# A nanobody against methylated-DNA–[protein]-cysteine S-methyltransferase

The surface this nanobody covered on methylated-DNA–[protein]-cysteine S-methyltransferase, a DNA repair protein, consisted of a helix near the N-terminus and the loops beside it. It was largely hydrophobic, with charged side chains around the edge.

Target sequence: MTKKTEFEKAVLVATFKIPKGKVSTYKKIAEKIGRPRAYRAVGNALHKNPLAPVVPCHRVVKSDGGFGGERRGAESRRSLLEKEGIPTENGRVTISEDIVV

Starting nanobody: QVQLVESGGGMVQPGGSLRLSCAASGFTLSDNFLSWVRRAPGKGPEWVSTIIDDDDFMSYADSVKGRFTISRDNAKNTLYLQMNSLKPEDTALYYCTAYVFLPDPGGDSSALYWGQGTQVTVSS

Folding the sequences together gives this model.
Amino acid sequence: MTKKTEFEKAVLVATFKIPKGKVSTYKKIAEKIGRPRAYRAVGNALHKNPLAPVVPCHRVVKSDGGFGGERRGAESRRSLLEKEGIPTENGRVTISEDIVV
Amino acid sequence: QVQLVESGGGMVQPGGSLRLSCAASGFTLSDNFLSWVRRAPGKGPEWVSTIIDDDDFMSYADSVKGRFTISRDNAKNTLYLQMNSLKPEDTALYYCTAYVFLPDPGGDSSALYWGQGTQVTVSS
Repeated sequence: MTKKTEFEKAVLVATFKIPKGKVSTYKKIAEKIGRPRAYRAVGNALHKNPLAPVVPCHRVVKSDGGFGGERRGAESRRSLLEKEGIPTENGRVTISEDIVV
Repeated sequence: QVQLVESGGGMVQPGGSLRLSCAASGFTLSDNFLSWVRRAPGKGPEWVSTIIDDDDFMSYADSVKGRFTISRDNAKNTLYLQMNSLKPEDTALYYCTAYVFLPDPGGDSSALYWGQGTQVTVSS
């Protein structure tokens, strides 16, 4: 397995483990996989996620609770999180220790 | 050459049980995402369950939670789906799928593979 493939797998595995009703951030995912400065690369790997929503990339948000990507994709991911019981306000996840893993 | 071969389907009465098997070749079950997906008559694919090797972490669709159990046997290179308390709504063609991470310096080192499916029919 190449280093690129190892990175992709690590991101998908860390994301798969985010439970319903919780979120994580690109930064926290990068930290969990031992690549703390690679948060943009985490975002790129999740954007290409061929296993959505099984690997729940919609549960990964920016540190300020914002959604990346195109507007329609962001609205779709916000809708999924709201159905899962995640609080949102003004189009952003309301970040708290209770919901962030 | 990656290959997935499902077996164990059949006809069963409501409330019955079946265990599906998926024999994998061309890769090891470890390090990969392994799933069951089903397709009911006239419907699109529905995800059923996924297991990963990292601590045997598992996830299930709400429609099957508590009734179906995904598992694997790395020594036999085989994925399983134990289906209990079967309902007519579980009638479908069940596919084994794998997202396989293959070594390749070119960057296209992962791919999703499907088996041929095994039919499960739940009726009186």

Every structure here was computed, and every effect came from a prediction of the interface, with nothing measured. Numbering runs sequentially along each chain and follows no antibody scheme.

At the start, the binder's CDR1 and CDR2 lay against the target helix around V13 and F16, while CDR3 reached from the target's N-terminus to its loop residues P50 and L51. From the binder's framework, W47 rested on target V54, and D62 formed a salt bridge with target K20.

## 1. F101→R

F101, in CDR3, lay against target M1, T5, E8, K9 and L12. My guess from the prediction was that F101→R weakened binding severely. The mutant had no reliable pose to inspect, but a flexible, charged side chain was plausibly a poor substitute for a flat hydrophobic ring.

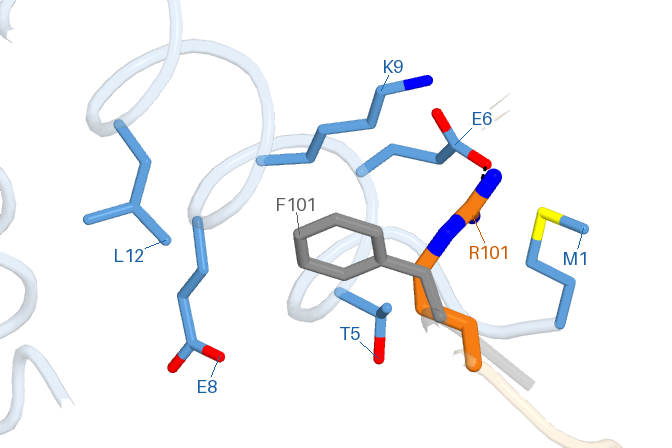
F101→R beside target M1, T5, E8, K9 and L12, with the old side chain gray, the new one orange and target residues blue. These views use one predicted model apiece and draw its polar contacts as dashes; only those that persist from model to model count as bonds in the text.

## 2. G107→A

G107, also in CDR3, made no lasting contact with the target. With G107→A, predicted binding was comparable, and the starting design remained the current lead. Alanine found no steady partner either, so its methyl group presumably had little to add or disturb.

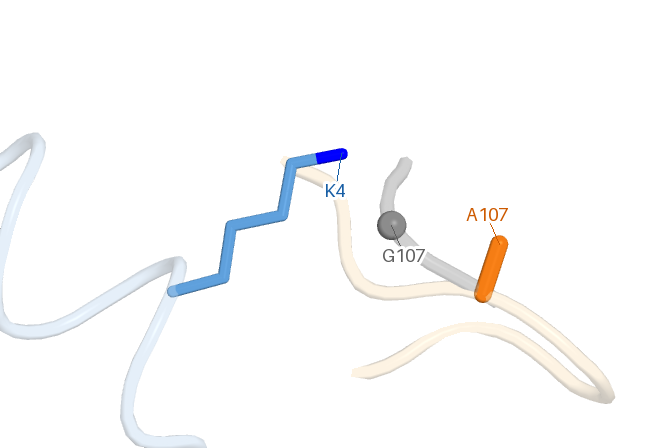
G107→A, shown with target K4.

## 3. F33→S, D54→E and P103→S

F33 of CDR1 sat among target L12, V13, F16, L51 and V55. D54 of CDR2 touched target V13 and paired with K17, while P103 of CDR3 had no steady contact. As for this combination, the binder ended up far worse in predicted binding. No trustworthy pose emerged. I suspected the loss of the ring between helix and loop, though this mutant could not separate the mutations.

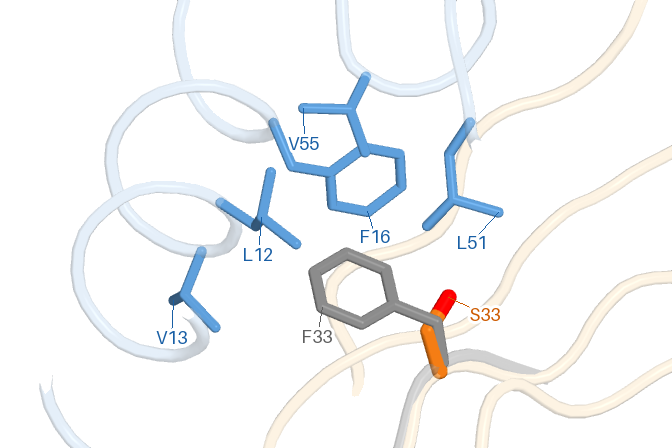
F33→S among target L12, V13, F16, L51 and V55, with the mutant laid onto the earlier design's pose.

## 4. L102→A

L102, in CDR3, had no consistent contact with the target. What L102→A did to predicted binding was strengthen it, and this mutant became the current lead. Alanine only grazed target M1 and T5, and binder T50 lost its contact with target V54. Those contacts did not explain the gain; perhaps a small residue let CDR3 settle more easily.

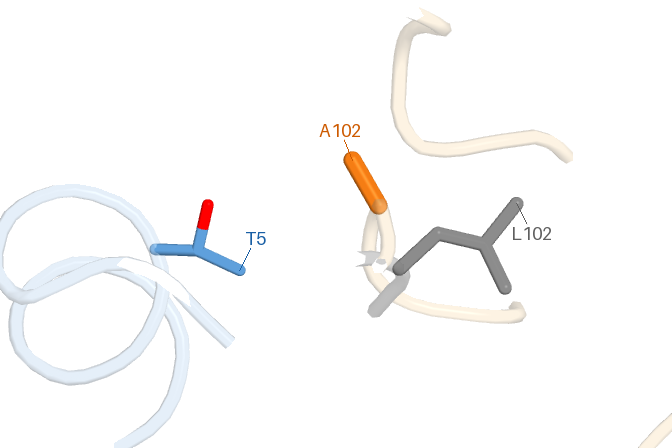
L102→A, shown with target T5.

## 5. F33→W

The binder's F33 bridged the target helix and the loop bearing L51 and V55. My reading of the model was that F33→W weakened binding drastically. The mutant could not be placed with confidence. Tryptophan is also aromatic, so its larger ring system may simply not have fitted.

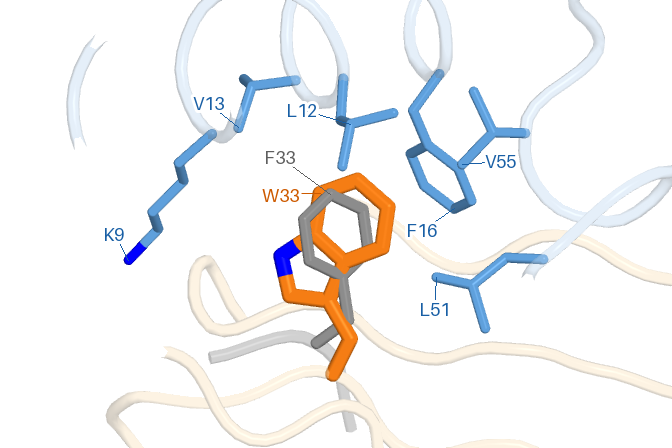
F33→W among target K9, L12, V13, F16, L51 and V55.

## 6. L112→H

L112, late in CDR3, only brushed target L51. Once L112→H was made, binding was expected to be better, and the mutation joined A102 in the current lead.

Histidine lay against target P50 and L51 and hydrogen-bonded to the P50 backbone. Elsewhere, binder T50, Y99 and D108 gained packing on target V54, E8 and K4 respectively, while binder D54 let go of target K17 and binder F101 of target T5. The likely benefit was a side chain that could both cover the loop and satisfy its backbone carbonyl.

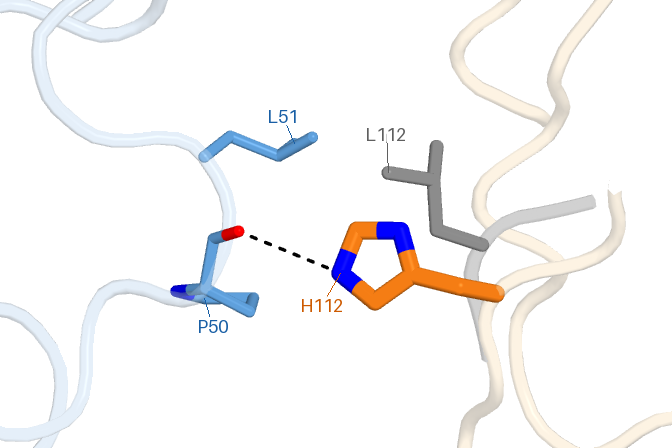
L112→H beside target P50 and L51.

## 7. D31→G

D31, in CDR1, formed a salt bridge with target K9. As for D31→G, the modelled binder held on about as well as before, and the current lead stood. Glycine hydrogen-bonded to K9 through its backbone, which may have offset the lost charge pair. Binder F101 regained target T5, while binder D108 left target K4.

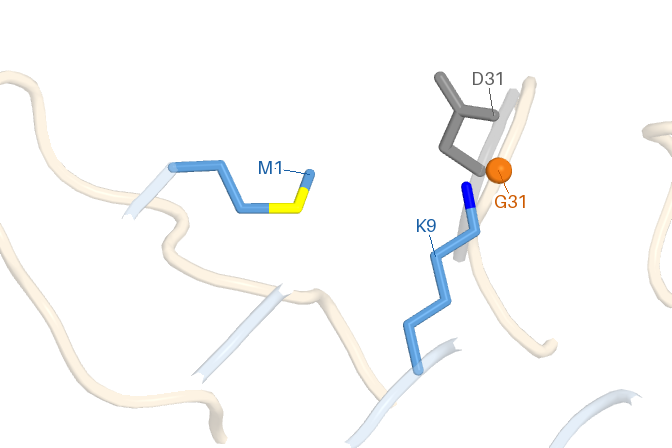
D31→G beside target M1 and K9.

## 8. F33→V

In the current lead, F33 still touched target L12, V13, F16, L51 and V55. What F33→V did to computed binding was weaken it sharply. Valine reached only F16. Binder framework residues S35, V37 and P45 picked up contacts around target P53 and V54, and binder Y99 lost target E8, suggesting that the nanobody had shifted around an underfilled site.

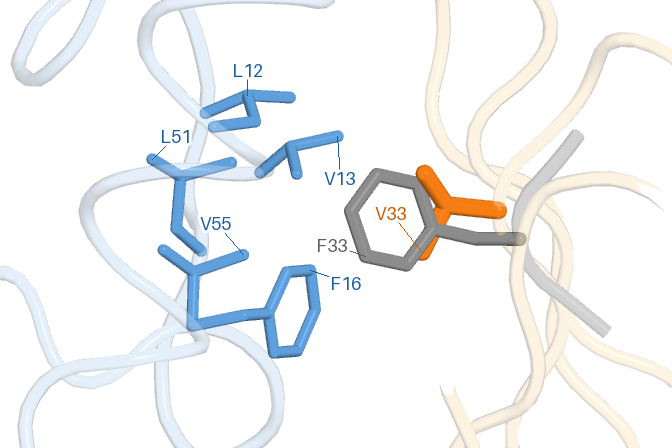
F33→V among target L12, V13, F16, L51 and V55.

## 9. F33→I

F33→I replaced the same bridging ring with a branched side chain one carbon larger than valine. I took from the prediction that it weakened binding greatly. Isoleucine kept only target L12 and L51. Binder D53 gained a salt bridge to target K17, but the binder's D31 salt bridge and H112 hydrogen bond disappeared. Hydrophobicity without the ring's shape was apparently insufficient.

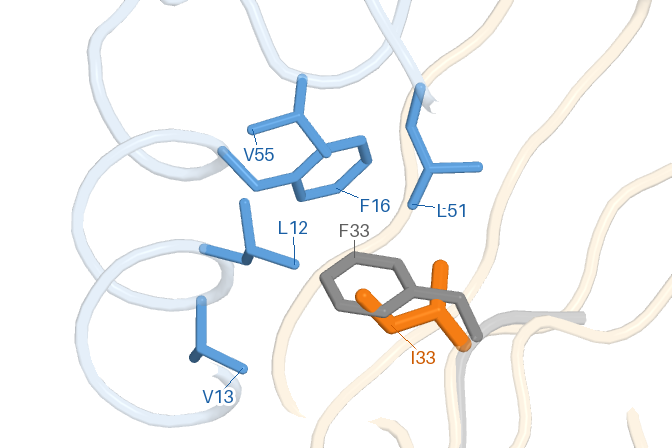
F33→I among target L12, V13, F16, L51 and V55.

## 10. F101→L

The binder's F101 now covered target M1, E8, K9 and L12. With F101→L in place, binding was predicted to be much poorer. Leucine touched just T5 and K9, and binder Y99 stopped packing against target E8. The broader phenyl ring was probably needed to span from target M1 to L12.

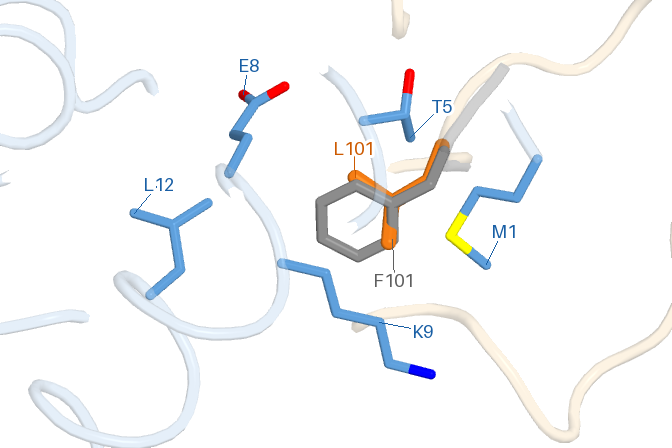
F101→L beside target M1, T5, E8, K9 and L12.

## 11. D31→G, F57→A and A111→G

Binder D31 paired with target K9, F57 of CDR2 leaned on target F16 and K17, and A111 of CDR3 had no steady partner. As for these mutations together, the binder ended up with better predicted binding, and all were carried into the current lead.

G31 made its backbone hydrogen bond to K9, A57 still touched F16 and K17, and G111 remained without a partner. Binder F101 regained target T5, while both it and Y99 lost target E8. Since D31→G alone had been neutral, the other mutations or the combination probably mattered, but the contacts did not show how.

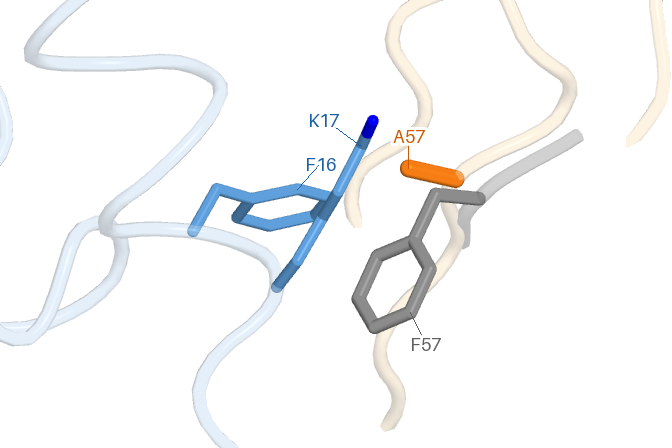
F57→A beside target F16 and K17.

## 12. G31→D, A102→L and H112→W

Binder G31 hydrogen-bonded to target K9, A102 skimmed target M1 and T5, and H112 held target P50 and L51. My guess, going by the model, was that these mutations weakened binding badly. Yet D31 added a salt bridge, W112 kept histidine's contacts, and L102 lost only glancing ones, so the contacts explained little. Undoing the favorable L102→A may have contributed, as may tryptophan's bulk.

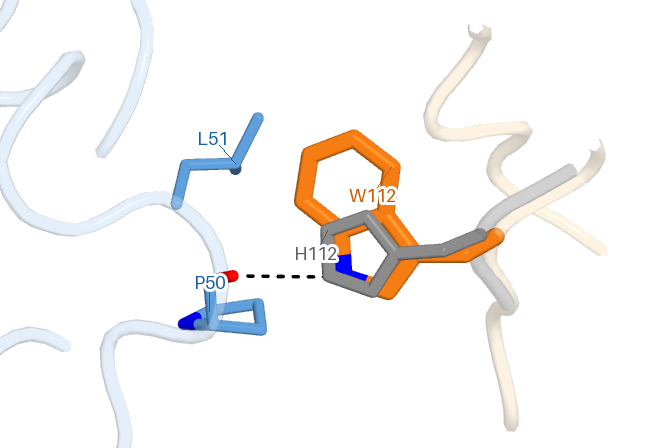
H112→W beside target P50 and L51.

## 13. A57→G, M58→A and A102→Y

Binder A57 rested on target F16 and K17, M58 grazed F16, and A102 lightly touched target M1 and T5. With these mutations made, expected binding was poorer. G57 and A58 scarcely reached F16, Y102 lay against M1, and binder D55 lost its salt bridge to K17. Trimming CDR2 may have loosened it, although the tyrosine could also have been responsible.

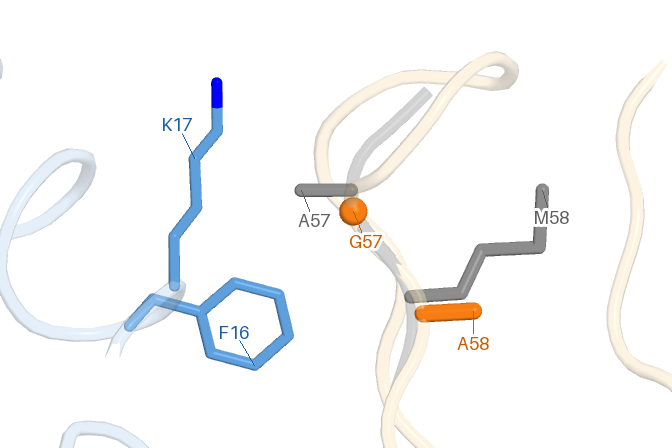
A57→G and M58→A beside target F16 and K17.

## 14. D54→E

In the current lead, D54 formed a salt bridge with target K9. What D54→E did to predicted binding was leave it about as it was, and the mutation was not kept. Glutamate lay on target V13 instead, and binder D55 lost its pairing with target K17. These salt bridges seemed to be negotiable, as charge pairs near solvent often are.

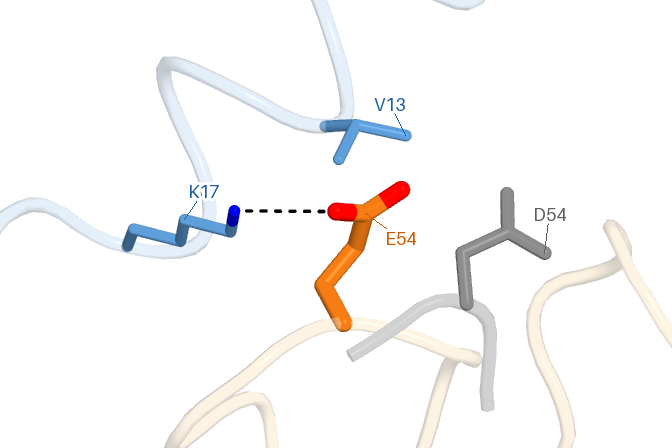
D54→E beside target V13 and K17, with the old binder laid onto the new pose.

## 15. F33→M

The binder's F33 met L12, V13 and F16 on the target helix, and L51 and V55 on the loop. I read the prediction as saying that F33→M weakened binding substantially. Methionine retained F16, L51 and V55 but missed L12 and V13, and binder H112 lost its hold on the loop. A flexible chain apparently could not fill the space as the ring had.

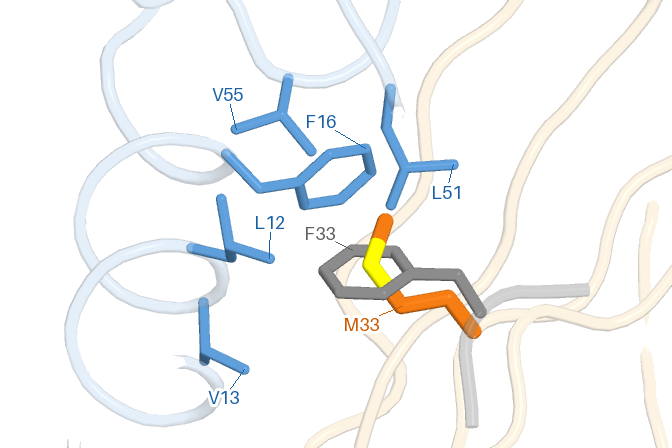
F33→M among target L12, V13, F16, L51 and V55.

## 16. F33→R

All the target side chains that binder F33 touched were hydrophobic. With F33→R, computed binding was far poorer. No dependable pose was found, but burying a charge there, with target K9 nearby, would probably have added to the cost of losing the ring.

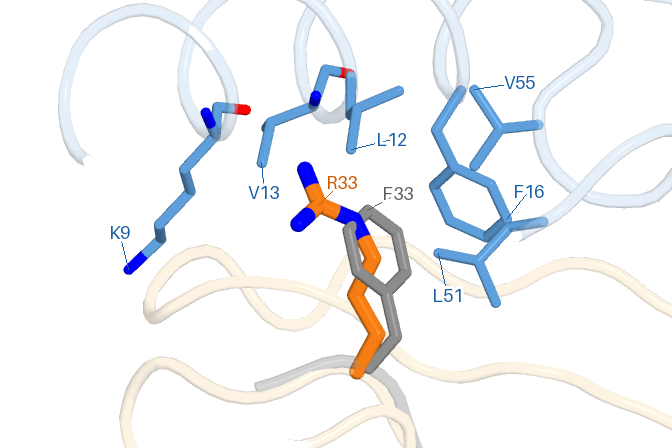
F33→R among target K9, L12, V13, F16, L51 and V55, with the mutant laid onto the earlier design's pose.

## 17. T50→F, D104→Y and H112→I

T50 of CDR2 touched target F16 and V54. In CDR3, D104 brushed target M1, and H112 engaged target P50 and L51. As for this set, the binder ended up much weaker in the prediction.

F50 spread onto target L51 and V55 as well, while binder F33 lost F16 and V55, as though the rings competed for space. Y104 had no stable contact, and I112, unable to make histidine's hydrogen bond, merely grazed L51. Either crowding or the missing bond could have hurt.

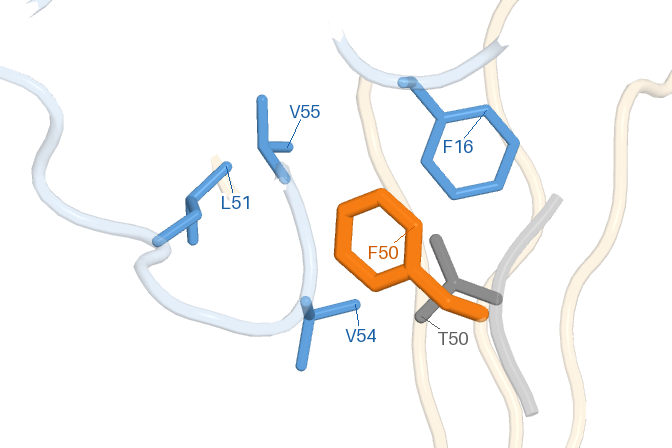
T50→F beside target F16, L51, V54 and V55.

## 18. A57→V, Y99→W and F101→T

Binder A57 touched target F16 and K17, Y99 of CDR3 lay on target P50 and L51, and F101 covered target M1, T5, K9 and L12. What these mutations did to modelled binding was weaken it severely. V57 kept only F16 and T101 only T5; W99 preserved tyrosine's contacts, but binder H112 lost its hydrogen bond. Given the earlier single mutants, I suspected position 101, though the others may have contributed.

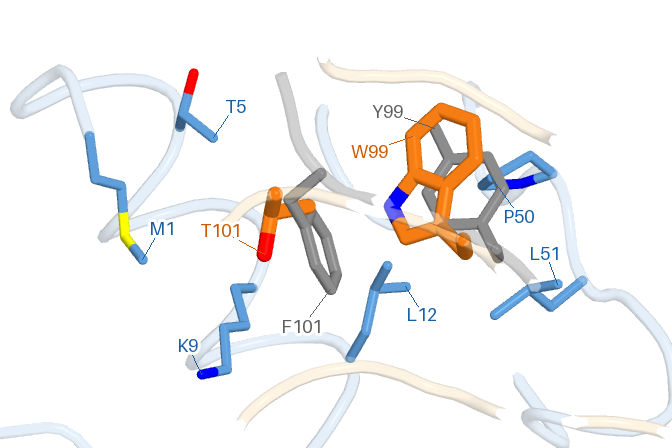
F101→T and Y99→W beside target M1, T5, K9, L12, P50 and L51.

## What this target wants from a binder

The best design was mutant 11, carrying D31→G, F57→A, L102→A, A111→G and L112→H. It was predicted to bind far better than the start, with a confidently modelled interface.

Final nanobody: QVQLVESGGGMVQPGGSLRLSCAASGFTLSGNFLSWVRRAPGKGPEWVSTIIDDDDAMSYADSVKGRFTISRDNAKNTLYLQMNSLKPEDTALYYCTAYVFAPDPGGDSSGHYWGQGTQVTVSS

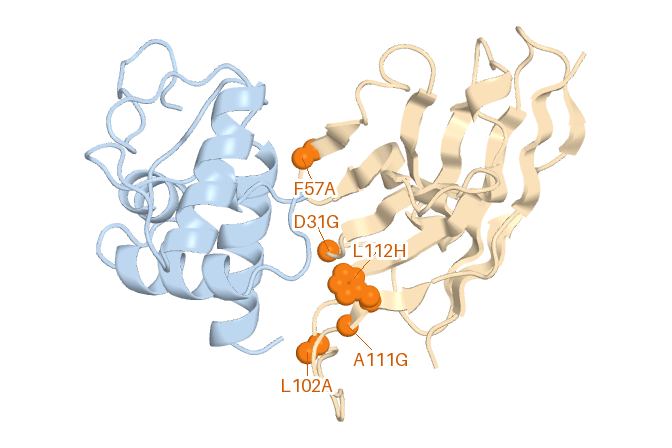
The whole final complex, with the target pale blue, the binder pale orange and side chains that differ from the start as orange spheres.

Above all, the predictions favored phenylalanine at binder position 33, between target L12, V13 and F16 on the helix and L51 and V55 on the loop. Every replacement tried, whether smaller, larger, flexible or charged, fared far worse. They also favored phenylalanine over leucine or arginine at binder position 101, along the start of the target helix.

At binder position 112, histidine was preferred to leucine, probably because it combined packing with a hydrogen bond to the target's P50 backbone. Alanine was preferred to leucine at 102, and G31, A57 and G111 were favored as a group. Binder W47, T50, I52, S59 and Y99 supplied the surrounding packing, though none was tested alone.

The salt bridges from binder positions 31 and 54 could be traded for other contacts at little predicted cost. The changes to avoid were replacing either key phenylalanine and, on the less certain evidence of combined mutations, crowding F33 with another ring or paring CDR2 down further at 57 and 58.